Designing a nanobody against a Microvirga response regulator

The target is a Microvirga response regulator containing a CheY-like receiver domain and an HTH DNA-binding domain.

Target sequence, possibly a single domain: MHRVALHIDDASLLDRIATILADETGIDVLHPVNPDLVITDHLPFSGTAPTILLGDEVNGIEMLKAGASGVLSRHIAAPDLLLALDIVKRGFAILPRSGIGSGQTPSRDDLLTARELDVLKLLAEGASNKLIARRLGISFHTAKFHVASIAAKLDATGRTDAVAQAVRLGLILL

Starting nanobody, numbered sequentially along the chain: DVQLQASGGGSVQAGGSLRLSCVASQNIERFLLTGWYRQVPGSQRERVALIVYGRASYAGSVEGRFTISRDNAKNSIYLQMNNLKPEDSAVYYCRAARGGSYWGQGTQVTVSS

Backbone model:
Amino acid sequence: MHRVALHIDDASLLDRIATILADETGIDVLHPVNPDLVITDHLPFSGTAPTILLGDEVNGIEMLKAGASGVLSRHIAAPDLLLALDIVKRGFAILPRSGIGSGQTPSRDDLLTARELDVLKLLAEGASNKLIARRLGISFHTAKFHVASIAAKLDATGRTDAVAQAVRLGLILL
Amino acid sequence: DVQLQASGGGSVQAGGSLRLSCVASQNIERFLLTGWYRQVPGSQRERVALIVYGRASYAGSVEGRFTISRDNAKNSIYLQMNNLKPEDSAVYYCRAARGGSYWGQGTQVTVSS
Repeated sequence: MHRVALHIDDASLLDRIATILADETGIDVLHPVNPDLVITDHLPFSGTAPTILLGDEVNGIEMLKAGASGVLSRHIAAPDLLLALDIVKRGFAILPRSGIGSGQTPSRDDLLTARELDVLKLLAEGASNKLIARRLGISFHTAKFHVASIAAKLDATGRTDAVAQAVRLGLILL
Repeated sequence: DVQLQASGGGSVQAGGSLRLSCVASQNIERFLLTGWYRQVPGSQRERVALIVYGRASYAGSVEGRFTISRDNAKNSIYLQMNNLKPEDSAVYYCRAARGGSYWGQGTQVTVSS
């Protein structure tokens, strides 16, 4: 019996993942005190247990460096999710090939990804997560994820502080 | 082992209401997922309404018309169905799941024009 915690804020995603896992006899899914594995849709990662992030259009290598054990699509099919759980339980990490990235040359831009810089510019203009999503052609959930990632990378307490830190570091101009 | 007994189906005219009940033989609080599915002959079962982590969710086709609830003291799960349409006609099955699924035997709902 493996204890899996679902730290998923999106209700539709929570329902889908819970439905997939509810049929598995070797998996126990309730708010366990000491989980063997965590599935989440947001940052920051909340514990010491191996963590799978469900996220799209995110840099998988960066998420592994931040402590994830896997990054999977929010639309992952049930068999693939169950396989990924098995892999992560065995102490491996998992990414789709698309999550490995291009291997760009190190620069000042390596603090934030190109997409994160796009999001940061819109944050500095006062854009909401919904407006960011619309302007960049990404889902609301992906926009929210990038805002949280920017704040974590800049050691910021929220979106206003993230903009202030970005200006201090010379990443953007007000 | 958990037994689920579904009831409350019947025939009703369009616009009418029905309330389905599902009684569990054991404490339903222990289940991650409880709820209702429906099936028309020749089709797959489809989700109607679920309670997961104490939160209700609904298929788009029934949202605003159906309400799922749970009474832990009676080990019962209910589906209040209002403003019924002919396309709601189906066999309704209750489900309780945690590390496997238990299904009720089904109760027929027939909505006439």

Every structure here is modeled, and every binding effect is a prediction rather than a measurement.

The binder's Leu50, in CDR2, only grazes target Thr19. Would Leu50Thr make the binder better? Probably, yes. Thr50 hydrogen-bonds to target Asp15, taking over from binder Ser57, while binder Arg55 gains a bond to the target's Asp9 backbone. A small hydroxyl group likely suits this acidic neighbor better than leucine does. The substitution is kept.

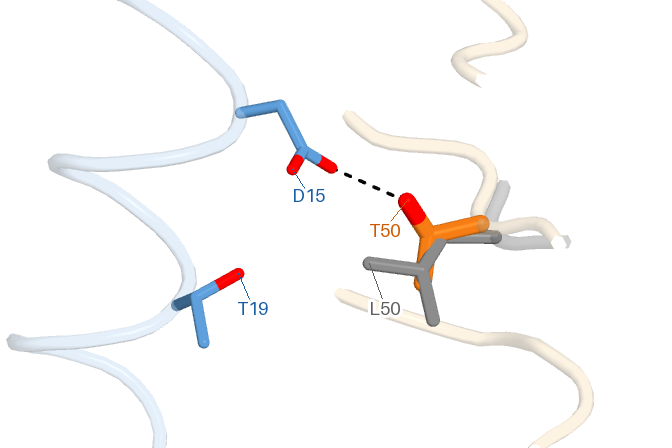
Leu50Thr, with the old side chain gray, the new one orange, and target Asp15 and Thr19 blue. Dashes in these pictures mark polar contacts in a single prediction; some don't hold up in repeat predictions, and the text doesn't count them.

In CDR3, Arg95 forms a salt bridge with target Asp23. Would the Arg95Tyr variant outcompete the running best for the target? No, it is predicted to lose by a wide margin. The variant cannot be reliably placed on the target, perhaps because neutral tyrosine cannot replace the charge pair.

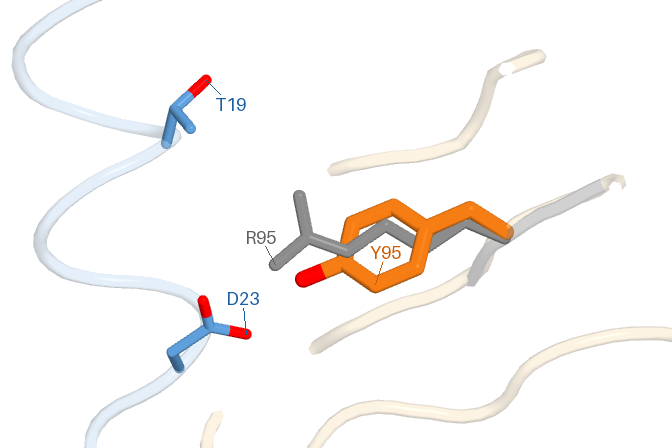
Arg95Tyr laid onto the earlier design's pose, with target Thr19 and Asp23.

Tyr53 in CDR2 rests against target Leu6, Leu14, Leu30 and His31 and hydrogen-bonds to the backbone of target Val29. Does Tyr53Leu leave binding intact? Yes, and predicted binding improves. Leu53 touches target Leu6 and Leu30, without the hydrogen bond. Reduced contact does not explain the gain, though leucine may fit this nonpolar patch more comfortably. Leu53 is carried forward.

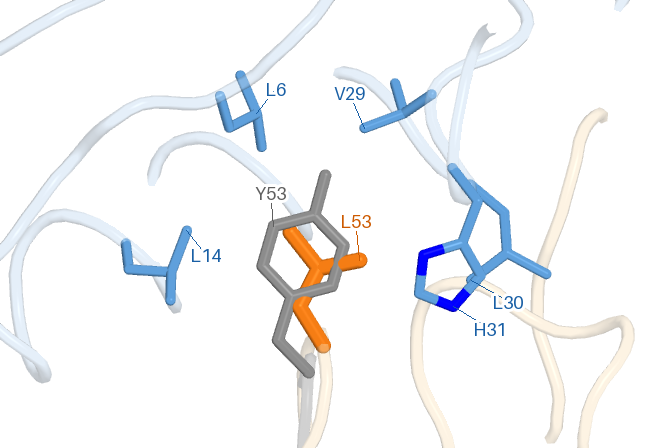
Tyr53Leu with target Leu6, Leu14, Val29, Leu30 and His31.

Binder Arg95 still pairs with target Asp23. How does Arg95Gln affect recognition of the target? Predicted recognition suffers badly, and no dependable binding arrangement emerges. Glutamine is polar and flexible but fails as tyrosine did, suggesting that arginine's charge or reach is needed.

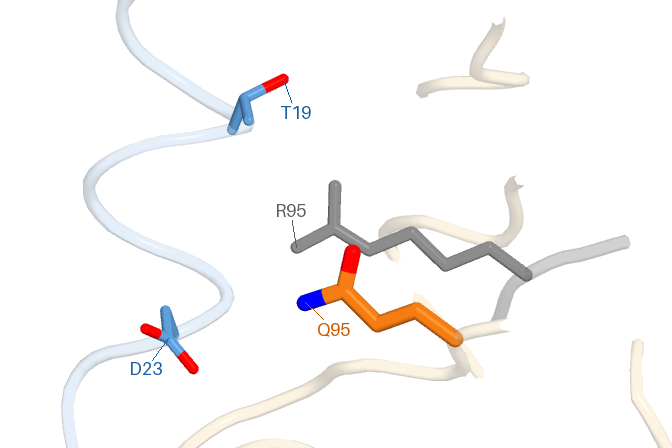
Arg95Gln with target Thr19 and Asp23.

Ser101 in CDR3 hydrogen-bonds to the same target Asp23. Does Ser101Tyr give tighter, looser or the same binding? Much looser, by prediction. The binder's placement becomes uncertain. A bulky ring probably cannot put its hydroxyl where the short serine does.

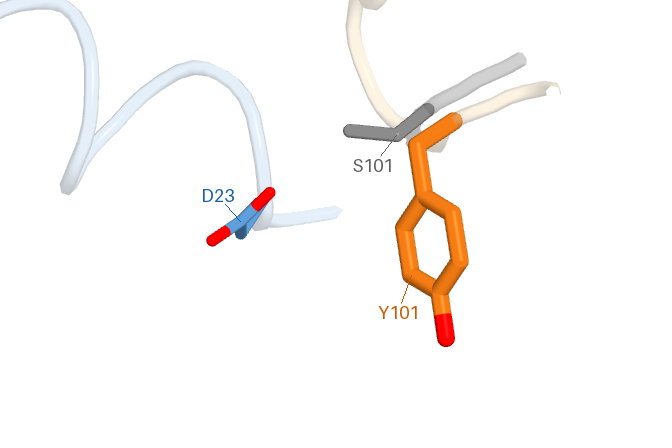
Ser101Tyr beside target Asp23.

Phe31 in CDR1 makes only glancing contact with target Leu30. How does the Phe31Gly variant compare with the running best in affinity? It is predicted to fall far short, with no well-defined complex. So faint a contact cannot explain this. The ring may support the loop's shape, which flexible glycine would loosen.

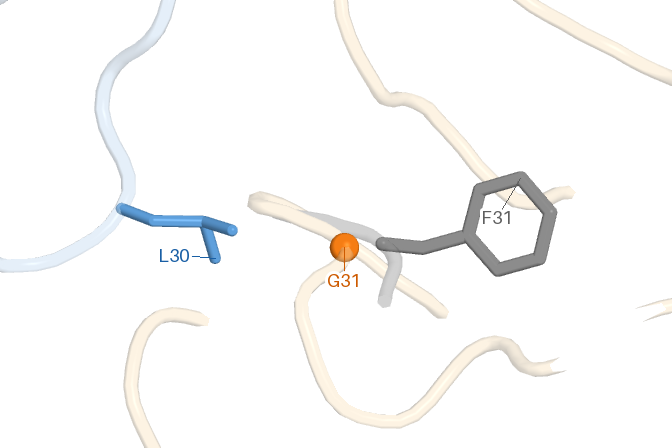
Phe31Gly beside target Leu30.

Arg55 in CDR2 hydrogen-bonds to the target backbone at Ile8 and Asp9 and leans on target Asp9 and Leu14. Would Arg55Thr make the binder better? Probably not; it looks unchanged. Thr55 lies against target Ala11 and Leu14, and this packing may offset the lost bonds. The running best retains Arg55.

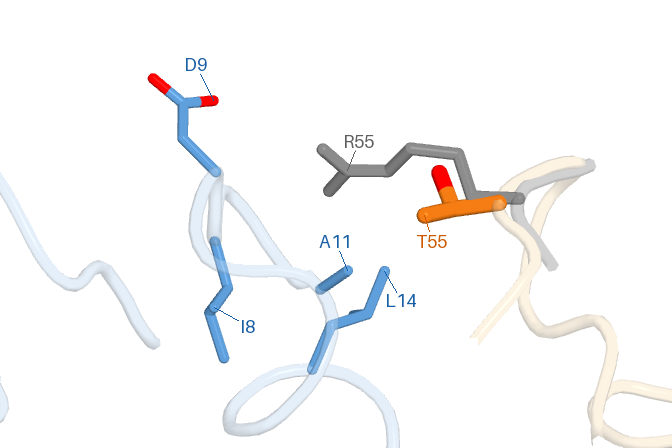
Arg55Thr with target Ile8, Asp9, Ala11 and Leu14.

This round returns to binder Phe31 and its light touch on target Leu30. Would the Phe31Val variant outcompete the running best? No, it is expected to lose heavily. Val31 still brushes target Leu30, so the contacts offer no explanation. Together with the glycine result, this suggests a structural need for the large ring.

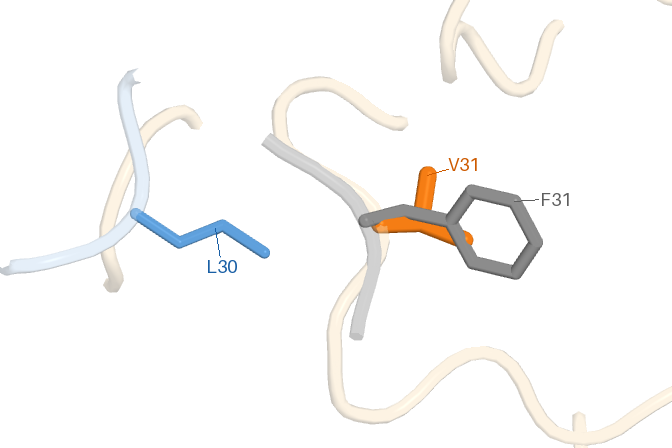
Phe31Val beside target Leu30.

Val52 in CDR2 sits against Leu14 and Ala18 of the target helix. Does Val52Pro leave binding intact? Yes, predicted binding is essentially untouched. Pro52 meets target Leu14 and Asp15, and binder Leu32 picks up target Leu21. Either compact nonpolar residue seems adequate, and Val52 stays.

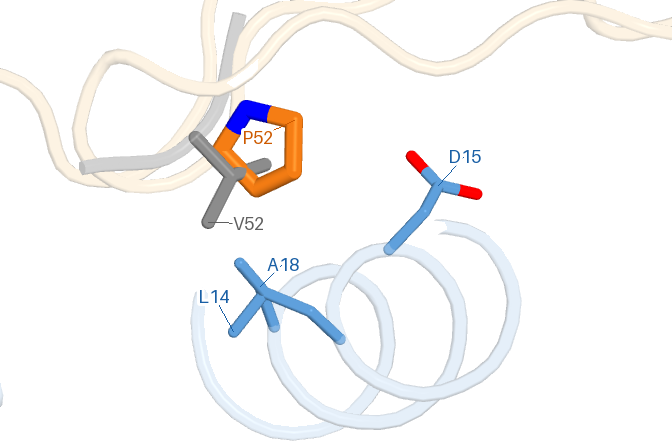
Val52Pro with target Leu14, Asp15 and Ala18.

Ser57 in CDR2 touches target Asp15, and Gly99 in CDR3 shares a backbone-to-backbone hydrogen bond with target Ala22. What do Ser57Thr and Gly99Val together do to recognition? Modeled recognition suffers. Thr57 contacts target Ala11, and binder Leu53 gains target Leu14. Val99 reaches target Met1, Thr25 and Asp28 but loses the backbone bond. That loss could be responsible, although this round cannot separate the two substitutions.

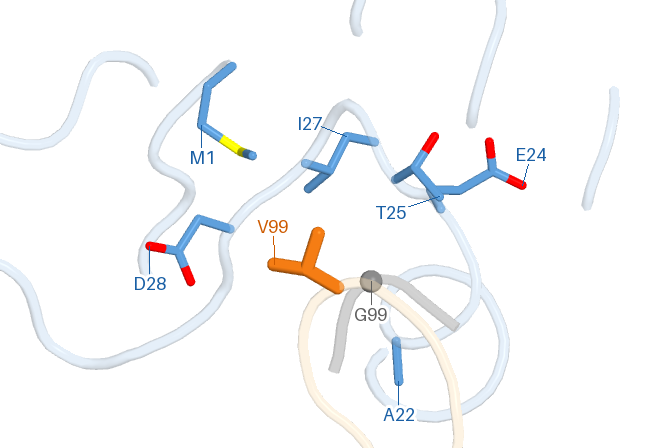
Gly99Val with target Met1, Ala22, Thr25, Asp28 and their neighbors.

Binder Ser57 therefore remains against target Asp15. What is the verdict on Ser57Asp: tighter, looser or the same? Looser, as computed. Asp57 touches and hydrogen-bonds to target Ser12, but also sits against target Asp15. Repulsion between the two negative charges likely outweighs the new bond.

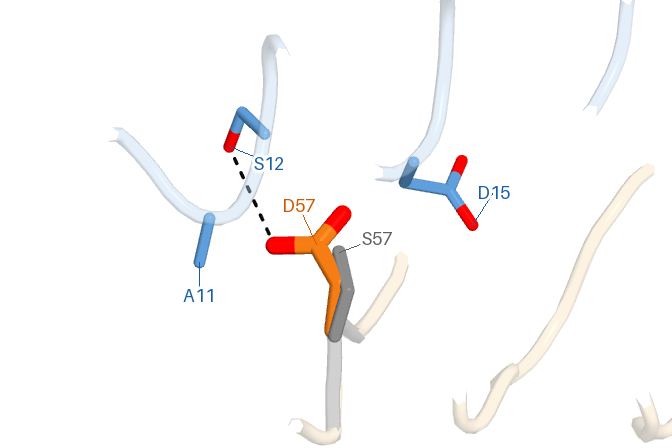
Ser57Asp with target Ala11, Ser12 and Asp15.

Leu32 in CDR1 covers target Ala18, Ala22 and Val29, while binder Ser101 bonds to target Asp23. How does a variant with Leu32Trp and Ser101Gly compare with the running best? Its predicted affinity falls far short. Trp32 adds target Leu21 and binder Leu53 adds target Val29, but Gly101 merely skims target Ala22 and Asp23, and binder Ser57 leaves target Asp15. The missing serine bond, tryptophan's bulk or both could be at fault.

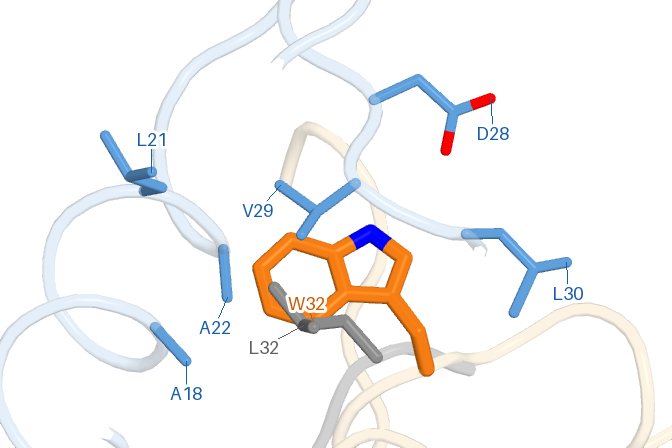
Leu32Trp with target Ala18, Leu21, Ala22, Val29 and their neighbors.

In CDR3, Arg98 forms a salt bridge with target Asp28 and touches target Leu30, while Gly100 bonds backbone to backbone with target Ala22. Would Arg98Val with Gly100Asn make the binder better? Probably not; it looks far worse. The model finds no convincing placement. Valine removes a charge pair, and asparagine may disturb a backbone shape that glycine permits, but their shares of the damage are unknown.

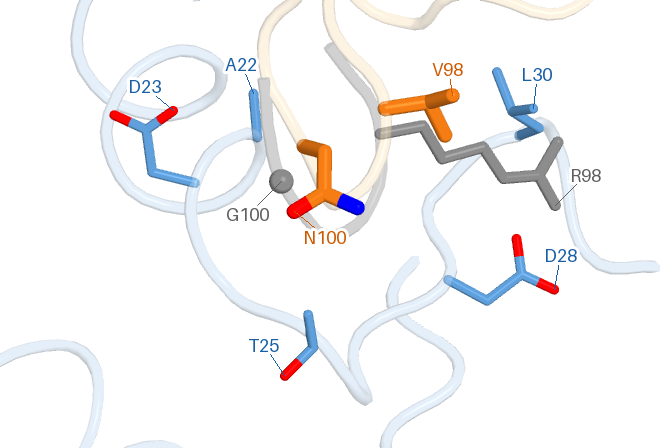
Arg98Val and Gly100Asn with target Ala22, Asp23, Thr25, Asp28 and Leu30.

Binder Gly99 holds target Ala22 through its backbone alone. Would the Gly99Arg variant outcompete the running best? Yes, the prediction is that it would. Arg99 keeps that bond, adds another to the backbone of target Thr25, and lies along target Met1, Thr25 and Asp28. Valine reached the same residues without these bonds, so the advantage probably comes from combining packing with hydrogen bonding, perhaps helped by nearby negative charge. Arg99 joins the running best.

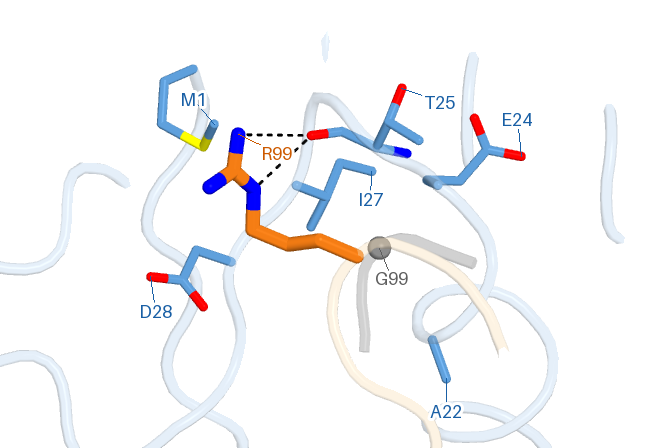
Gly99Arg with target Met1, Ala22, Glu24, Thr25, Ile27 and Asp28.

Binder Leu32 still covers target Ala18, Ala22 and Val29, and binder Ser57 touches target Asp15. Do Leu32Phe and Ser57Thr together leave binding intact? Yes, and they are predicted to improve it. Phe32 keeps the same partners, Thr57 shifts to target Ala11, and binder Leu53 gains contact with target Leu6. The ring may fill the nonpolar surface more fully, but neither substitution is tested alone, so neither can take the credit. Both are kept.

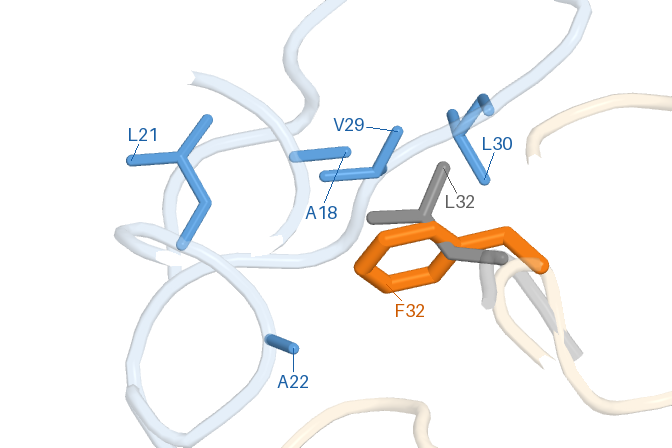
Leu32Phe with target Ala18, Leu21, Ala22, Val29 and Leu30.

Binder Arg99 contacts target Met1, Thr25 and Asp28 and bonds to the target backbone at Ala22 and Thr25. How does Arg99Thr affect recognition? Recognition is predicted to suffer. Thr99 keeps the packing partners but loses both hydrogen bonds. Like valine, threonine branches close to the backbone, which may distort the loop. Arg99 stays.

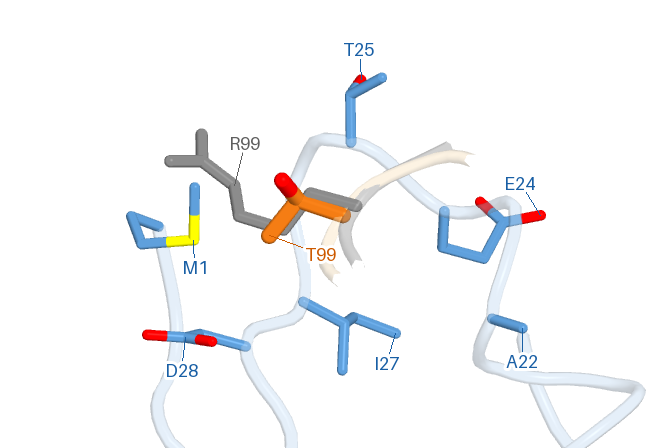
Arg99Thr with target Met1, Ala22, Glu24, Thr25, Ile27 and Asp28.

The best design overall carries Leu32Phe, Leu50Thr, Tyr53Leu, Ser57Thr and Gly99Arg. It has a confidently modeled interface and is predicted to be far better than the start. Its sequence is: DVQLQASGGGSVQAGGSLRLSCVASQNIERFFLTGWYRQVPGSQRERVATIVLGRATYAGSVEGRFTISRDNAKNSIYLQMNNLKPEDSAVYYCRAARRGSYWGQGTQVTVSS

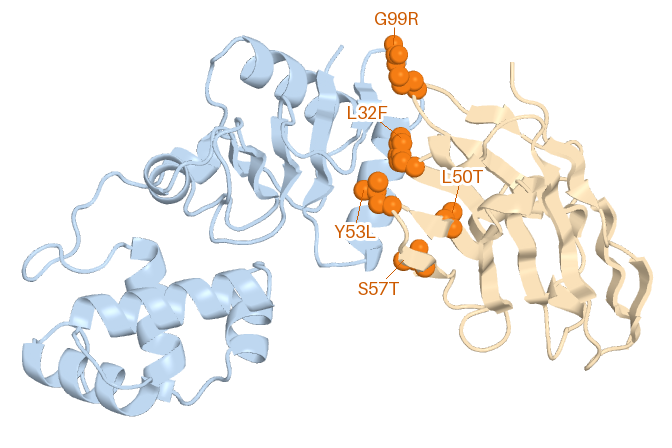
The final complex, with the target pale blue, the binder pale orange and side chains that differ from the start as orange spheres.

Against this target, the predictions favor a positively charged CDR3. Binder Arg95 and Ser101 engage target Asp23, binder Arg98 pairs with target Asp28, and binder Arg99 and Gly100 bond to the backbone of target Ala22. Target Asp15 is met by the binder's small polar Thr50 and, in the final model, by a salt bridge from framework Arg47, which no round varies.

They also favor nonpolar side chains on the target's helix and strands: binder Phe32 over target Ala18, Ala22 and Val29, a compact residue at binder position 52, and binder Leu53 by target Leu6. Binder Phe31 appears necessary despite its scant contact, whereas position 55 accepts arginine or threonine.

In the binder, the predictions argue against neutralizing Arg95, shrinking Phe31, putting a bulky ring at 101 or a short branched residue at 99, and placing an acid at 57 beside target Asp15.